# Mutations in a minibinder against a mango lipid-transfer-like protein

Target, a non-specific lipid-transfer protein-like sequence from Mangifera indica: MNRLIGLLTILAFLTRPALTAPSCSTVKQQLVPCLGFIKDITDRPSDSCCSGTKEIGDQTKTQGDRQAICECLKNILAVAGTYDKNRIPQIPKTCGVPISLPPIDSSTDCSEAITEYVF

Starting binder, 94 residues: SEKEEVENLYELLKKMLDFLKENSSYFSPEAIEELEKLVNEVDEMRKSGEYDEEEIQKIVKKAYKLLDEQIKKVKSKKIKFVLLKYLFELILFQ

Co-folded model of the target and the binder:
Amino acid sequence: MNRLIGLLTILAFLTRPALTAPSCSTVKQQLVPCLGFIKDITDRPSDSCCSGTKEIGDQTKTQGDRQAICECLKNILAVAGTYDKNRIPQIPKTCGVPISLPPIDSSTDCSEAITEYVF
Amino acid sequence: SEKEEVENLYELLKKMLDFLKENSSYFSPEAIEELEKLVNEVDEMRKSGEYDEEEIQKIVKKAYKLLDEQIKKVKSKKIKFVLLKYLFELILFQ
């Protein structure tokens, strides 16, 4: 029973048009494992960080999506304490995810911050 | 619900306190005492049934600051990794 409900939820998610940004609650849950890397605790993004980055990247199709995710990340990072914002752009590159992230801090203007893919 | 949130927070902080006590050679007595005070604050909220989201968030932020400071000080990678997992859980409360 529970596996069938979980599977149906996953299938419904995968078959939905990719026209909506993920919620900030979802972004937080998927990307919080990346804190170890940006806080200089680990030398590389963890597998959990990379998996979360890929899932968020798969759902990020428009400039509006990128802006919404940027605003969500600013809110998460406001309570994260010290971190190296210059590690943030390295995550998609290291994880092989075709999205671009700027260094993000409280001064970041999310309407201008997210650009086209960088490989 | 606020009741479920307080129960989950209590369990998280209690696990953290137990971990610090079991590994007390890595932590100052002051750090352990500070965390114990936070556990007691949440326990009082549980017992009273008077839940205050603003007070819950203050406790979460203090616990986060405490662990963030300890991660910077502790030299053992094994201990840092466990503290990092607790930091993740505390962020999710915020």

The target site comprises a helical stretch from Lys28 to Lys39, the loop residues Ile41 and Thr42, and a neighboring patch from Ile76 to Thr82. The binder meets it with helices 3 and 4 and its C-terminus. Structures and binding outcomes alike come from computation, not measurement.

All mutations are in the binder. Each variant is made from, and compared with, the template: the best design up to that point.

## The C-terminus and the surroundings of target Lys39

The mutation p.Gln94Met replaces the terminal residue, which rests on target Val79. Its predicted effect on binding is essentially null, and the template stands. Methionine also rests on Val79, while binder Ile91 loses that contact. A more hydrophobic terminus apparently offers no net gain.

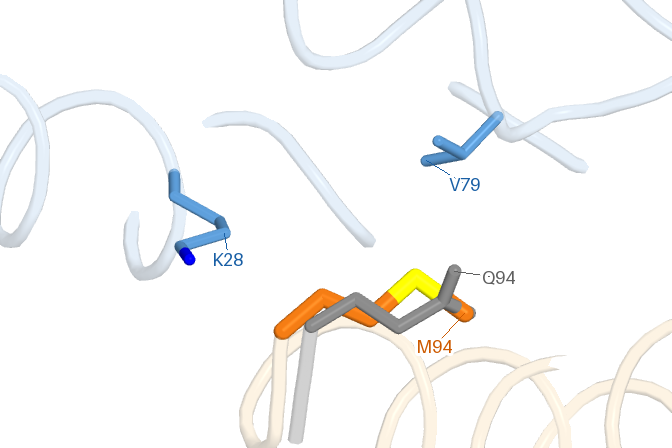
p.Gln94Met near target Lys28 and Val79, with the old side chain gray, the new one orange and target residues blue. Throughout, dashed lines are the polar contacts of just the one model drawn; a bond that most other predictions lack is treated as absent in the text.

In helix 3, p.Asp68Glu lengthens an acid that forms a salt bridge with target Lys39. Following this mutation, the binder should bind about as tightly as the template, which is retained. Glutamate keeps the bridge and hydrogen-bonds to the target Thr82 backbone, but binder Lys72 loses its own bond to Thr82. These changes may cancel.

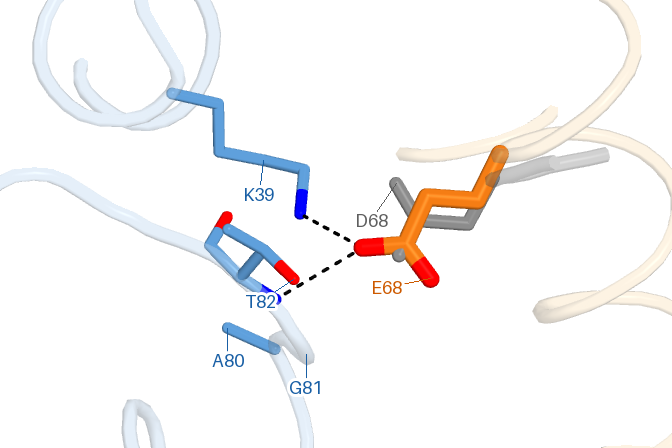
p.Asp68Glu with target Lys39, Ala80, Gly81 and Thr82.

The variant p.Glu50Asp/p.Leu87Met alters a loop residue without lasting target contact and a helix 4 residue that grazes target Lys39. Judged against the template, it confers improved predicted binding and becomes the new template. Asp50 makes no lasting contact either, and Met87 still only grazes Lys39. The contacts do not explain the gain, and neither mutation can be credited alone.

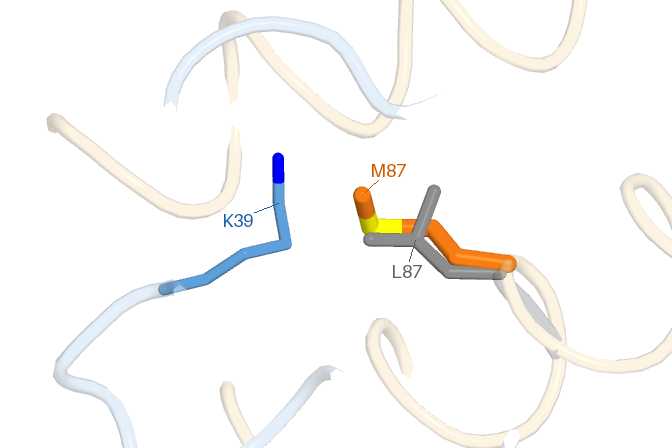
p.Leu87Met beside target Lys39.

## Helix 4 and the core behind it

In p.Phe81Gln/p.Leu84Gln, the original phenylalanine lies against target Thr42, and the leucine against Gly36 and Ile41. If we introduce both mutations, the prediction is much looser binding. The binder adopts a different pose, with both glutamines on target Gln29 and Gln84 also reaching Val32. Losing two nonpolar side chains probably undermines the original seating, although their contributions cannot be separated.

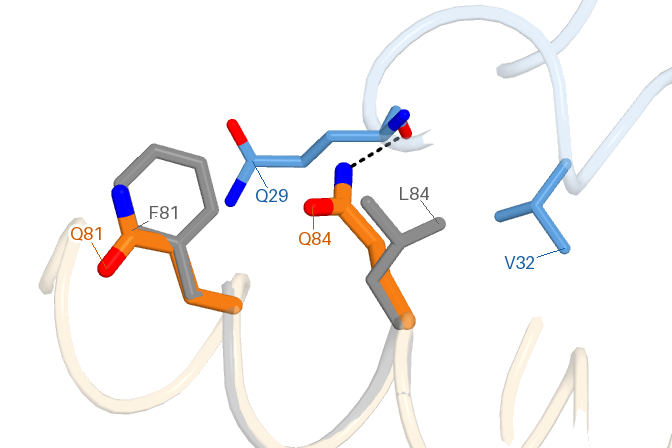
p.Phe81Gln/p.Leu84Gln with target Gln29 and Val32, the old binder overlaid on the new pose.

The mutation p.Met87Asp puts an acid in place of the methionine bordering target Lys39. With it, the binder is expected to bind far less tightly. Aspartate only brushes the lysine and forms no salt bridge. Shielding a charge without a partner may be costly, and aspartate also suits helices poorly.

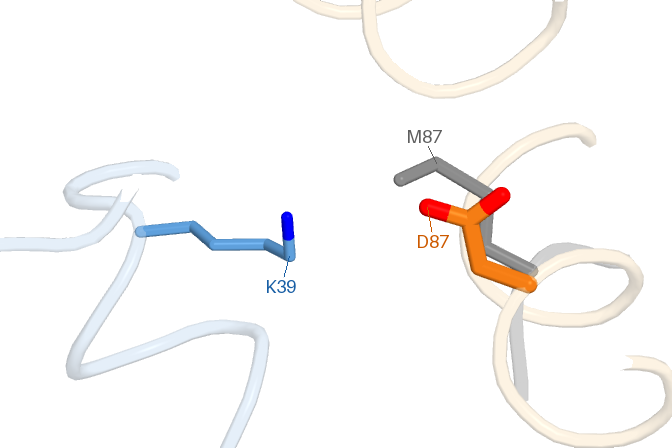
p.Met87Asp beside target Lys39.

Near the end of helix 4, p.Leu92Phe enlarges a residue nestled against target Lys28 and Gln29. Its computed effect on binding is strongly unfavorable. The complex cannot be modelled reliably, so new contacts are unknown. A rigid ring may not fit where leucine meets these long side chains.

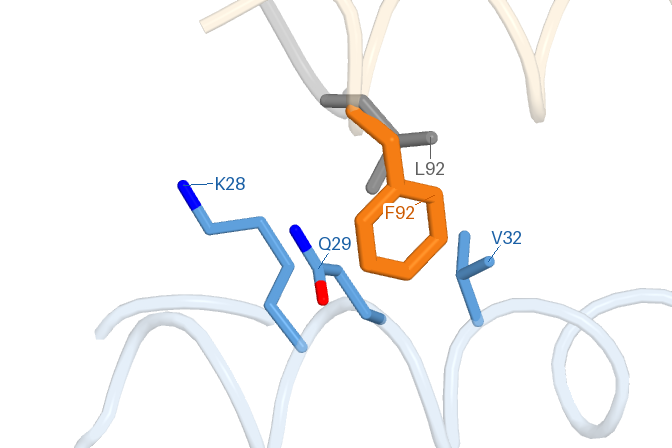
p.Leu92Phe overlaid on the earlier design's pose, with target Lys28, Gln29 and Val32.

Following p.Met87Trp, which again replaces the light contact with target Lys39, the binder is predicted to bind much less tightly. No dependable binding geometry emerges. Taken with the aspartate result, this suggests that position 87 suits a medium-sized, flexible, nonpolar side chain.

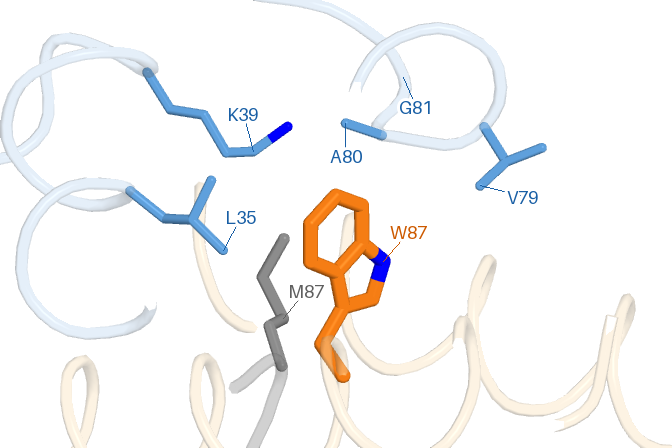
p.Met87Trp with target Leu35, Lys39, Val79, Ala80 and Gly81.

The mutation p.Val60Ile adds a carbon to a helix 3 residue that has no persistent target contact. Judged against the template, it confers no appreciable change in modelled binding and is not adopted. Isoleucine likewise stays clear of the target, and the binder seems to absorb the extra volume.

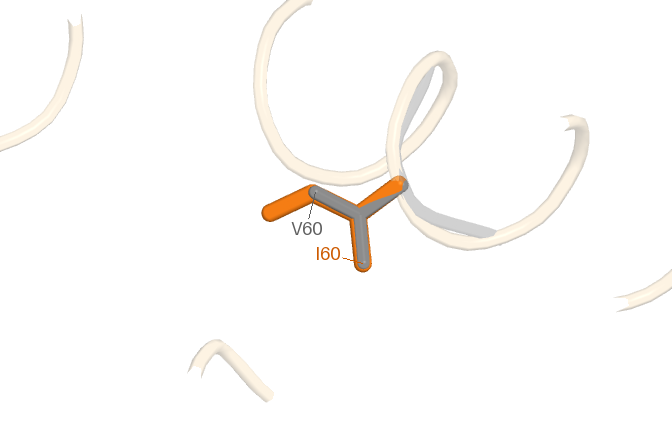
p.Val60Ile, with no target residue close enough to draw.

## The edge facing target Ile41 and Thr42

In helix 4, p.Lys80Ser shortens a residue that just reaches target Ile41. If we introduce it, we can expect far looser binding. Serine has no lasting target contact, and small shifts spread across the interface: binder Tyr64 reaches target Val79, while binder Ile91 leaves target Lys28. These hardly explain so large a loss; lysine's charge or greater helix propensity may matter.

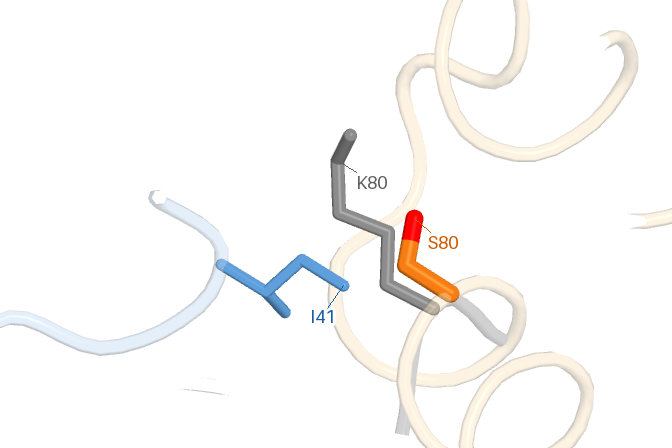
p.Lys80Ser beside target Ile41.

The variant p.Phe81Asn/p.Gln94Gly changes the residues lying on target Thr42 and Val79, respectively. With this pair, the binder is expected to bind much less tightly. Neither replacement holds a target contact, and binder Ile91 also leaves Val79. Lost packing at opposite ends of helix 4 is a plausible cause, but either mutation could dominate.

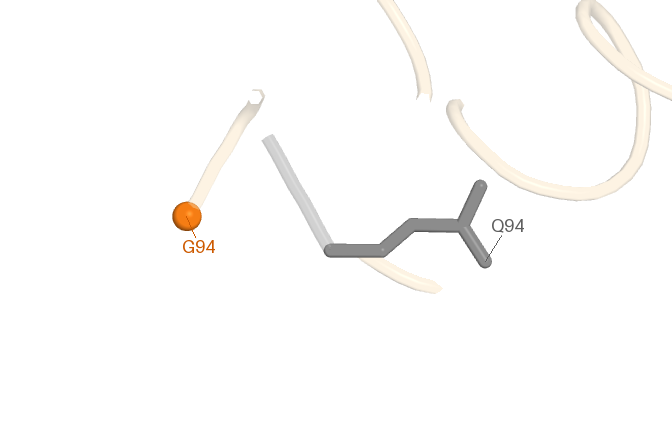
p.Gln94Gly, with the old binder overlaid on the new pose and no target residue close enough to draw.

The mutation p.Phe81Leu exchanges the ring on target Thr42 for a smaller aliphatic group. Its predicted effect on binding is favorable, and it joins the template. Leucine only skims Thr42, so added contact is not the explanation. It may fit more comfortably while preserving the nonpolar character absent from the glutamine and asparagine variants.

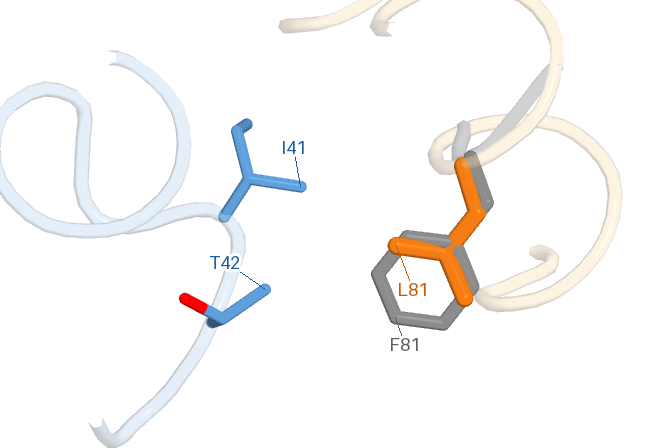
p.Phe81Leu with target Ile41 and Thr42.

In helix 3, p.Ile71Leu reshapes a side chain set against target Ile41. Following this mutation, modelled binding is about as tight as before, and the template keeps isoleucine. Leucine maintains the Ile41 contact, and binder Phe88 now reaches target Leu35. Either isomer appears to cover Ile41 adequately.

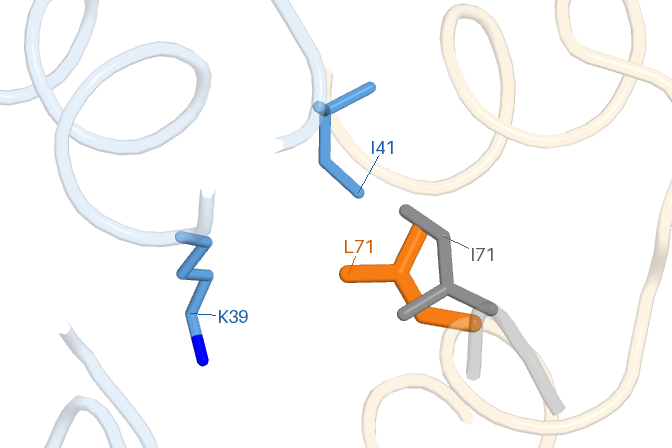
p.Ile71Leu with target Lys39 and Ile41.

## Across the face of helices 3 and 4

The variant p.Lys72Tyr/p.Ile91Lys replaces a lysine hydrogen-bonded to target Thr82 and an isoleucine seated among Lys28, Val32 and Val79. Judged against the template, it confers greatly diminished predicted binding. Tyr72 bonds to the target Lys39 backbone and leans on Ile41. Lys91 still meets Lys28 and Val32 and bonds to the Val79 backbone. A positive charge among valines and beside another lysine may outweigh the new hydrogen bonds, though neither mutation is isolated.

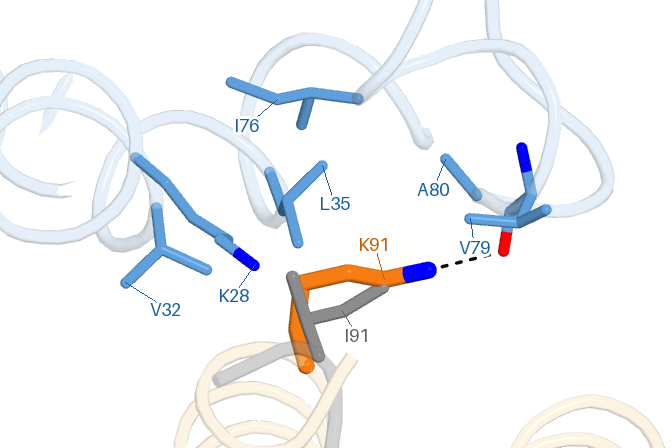
p.Ile91Lys with target Lys28, Val32, Leu35, Ile76, Val79 and Ala80.

The mutation p.Leu84Tyr enlarges the side chain covering target Gly36 and Ile41. If we introduce it, the calculations point to much looser binding, and the binder's placement becomes uncertain. Glycine lets a partner approach the target helix closely, and tyrosine is probably too bulky for that fit.

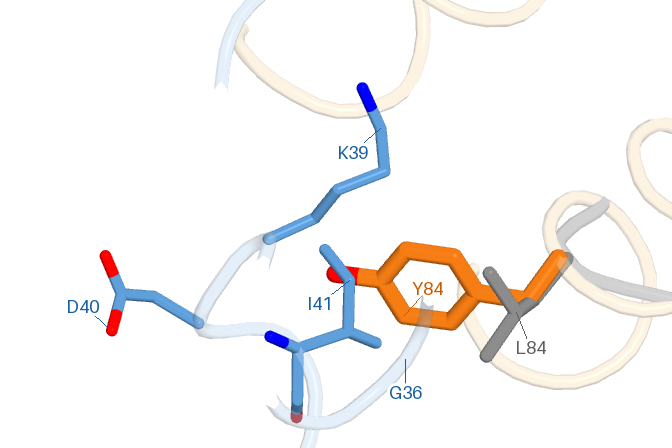
p.Leu84Tyr overlaid on the earlier design's pose, with target Gly36, Lys39, Asp40 and Ile41.

With p.Asp68Ser, which removes the acid paired with target Lys39, the binder is expected to bind far less tightly. Serine makes no stable target contact, and a new contact between binder Leu92 and target Val32 does not compensate. Since glutamate is tolerated here, the salt bridge probably matters more than exact side-chain length.

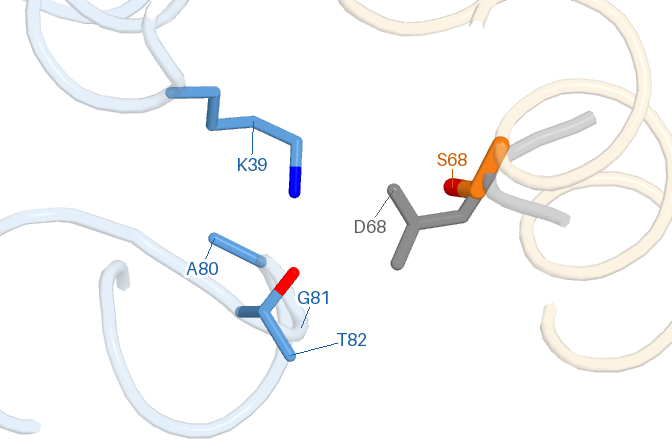
p.Asp68Ser with target Lys39, Ala80, Gly81 and Thr82.

The mutation p.Glu53Asp shortens a helix 3 acid with no regular target partner. Its computed effect on binding is roughly null, leaving the template unchanged. Aspartate also lies away from the target and preserves the charge, which likely explains the indifference.

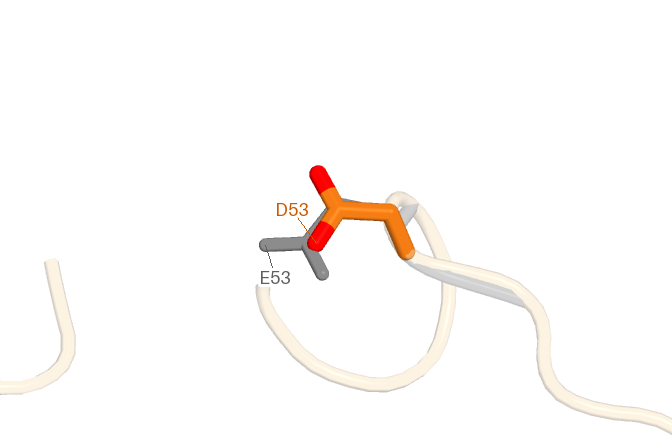
p.Glu53Asp, with the old binder overlaid on the new pose and no target residue close enough to draw.

Following p.Ile91Leu, which moves the branch point of the side chain among target Lys28, Val32 and Val79, the binder is predicted to bind less tightly. Leucine keeps the valine contacts and adds target Leu35, but trades packing on Lys28 for a backbone hydrogen bond. Shape seems to matter here as well as hydrophobicity.

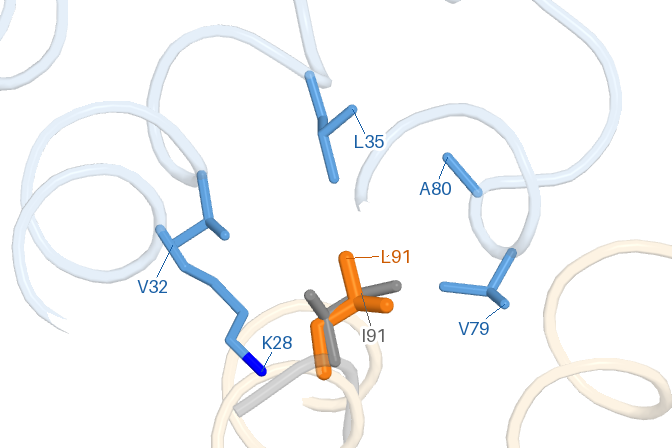
p.Ile91Leu with target Lys28, Val32, Leu35, Val79 and Ala80.

The mutation p.Phe88Glu substitutes an acid for the helix 4 ring lying across target Val32 and Pro33. Judged against the template, it confers improved predicted binding and is carried forward. Glutamate sits against Val32 and Leu35 without forming a salt bridge. Binder Leu84 and Ile91 also reach Leu35, and Met87 settles on target Lys39, although Ile91 leaves Val79. Removing the ring may let helix 4 seat more closely.

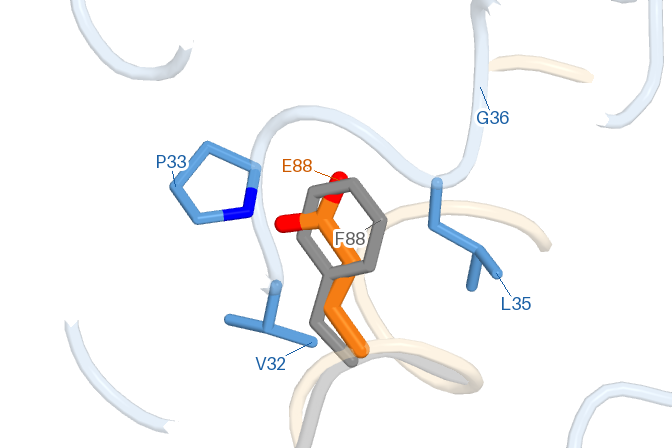
p.Phe88Glu with target Val32, Pro33, Leu35 and Gly36.

## The resulting interface

The best design carries p.Glu50Asp/p.Phe81Leu/p.Leu87Met/p.Phe88Glu. It is predicted to bind far better than the starting binder, and its interface is modelled with confidence.

Final binder: SEKEEVENLYELLKKMLDFLKENSSYFSPEAIEELEKLVNEVDEMRKSGDYDEEEIQKIVKKAYKLLDEQIKKVKSKKIKLVLLKYMEELILFQ

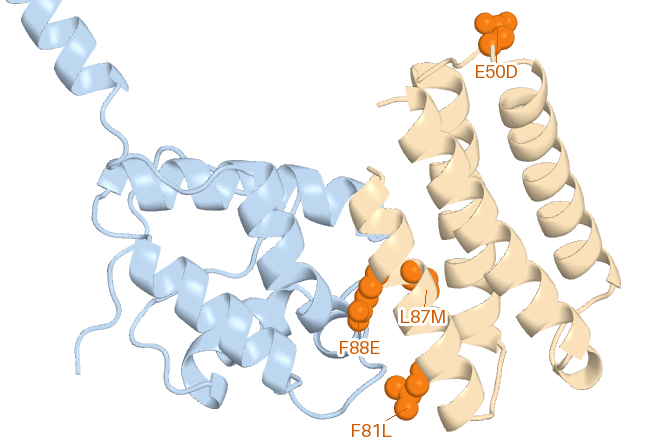
The final complex, with the target pale blue, the binder pale orange and side chains that differ from the start as orange spheres.

The predictions favor a helix 4 lined with medium-sized nonpolar side chains: Leu84 on target Leu35 and Gly36, Met87 on Lys39, Ile91 on Lys28, Val32 and Leu35, and Leu92 on Lys28, Gln29 and Val32. Leucine outperforms phenylalanine at binder position 81, as does glutamate at 88. Position 71 accepts isoleucine or leucine against target Ile41, and position 94 accepts glutamine or methionine against Val79.

Among polar contacts, the predictions favor an acid at binder position 68, either aspartate or glutamate, paired with target Lys39, and lysine over serine at binder position 80. Binder Tyr64 and Lys77 hydrogen-bond to the target backbone at Ala80 and Ile41, and binder Lys72 bonds to Thr82, but their individual importance is untested.

The predictions disfavor aromatic rings at binder positions 84, 87 and 92, aspartate at 87, and leucine at 91. Polar replacements at 81 and 84 and lysine at 91 also look risky, although they appear only in paired mutations. Overall, this target appears to reward a close fit from modest side chains, supported by the salt bridge to Lys39.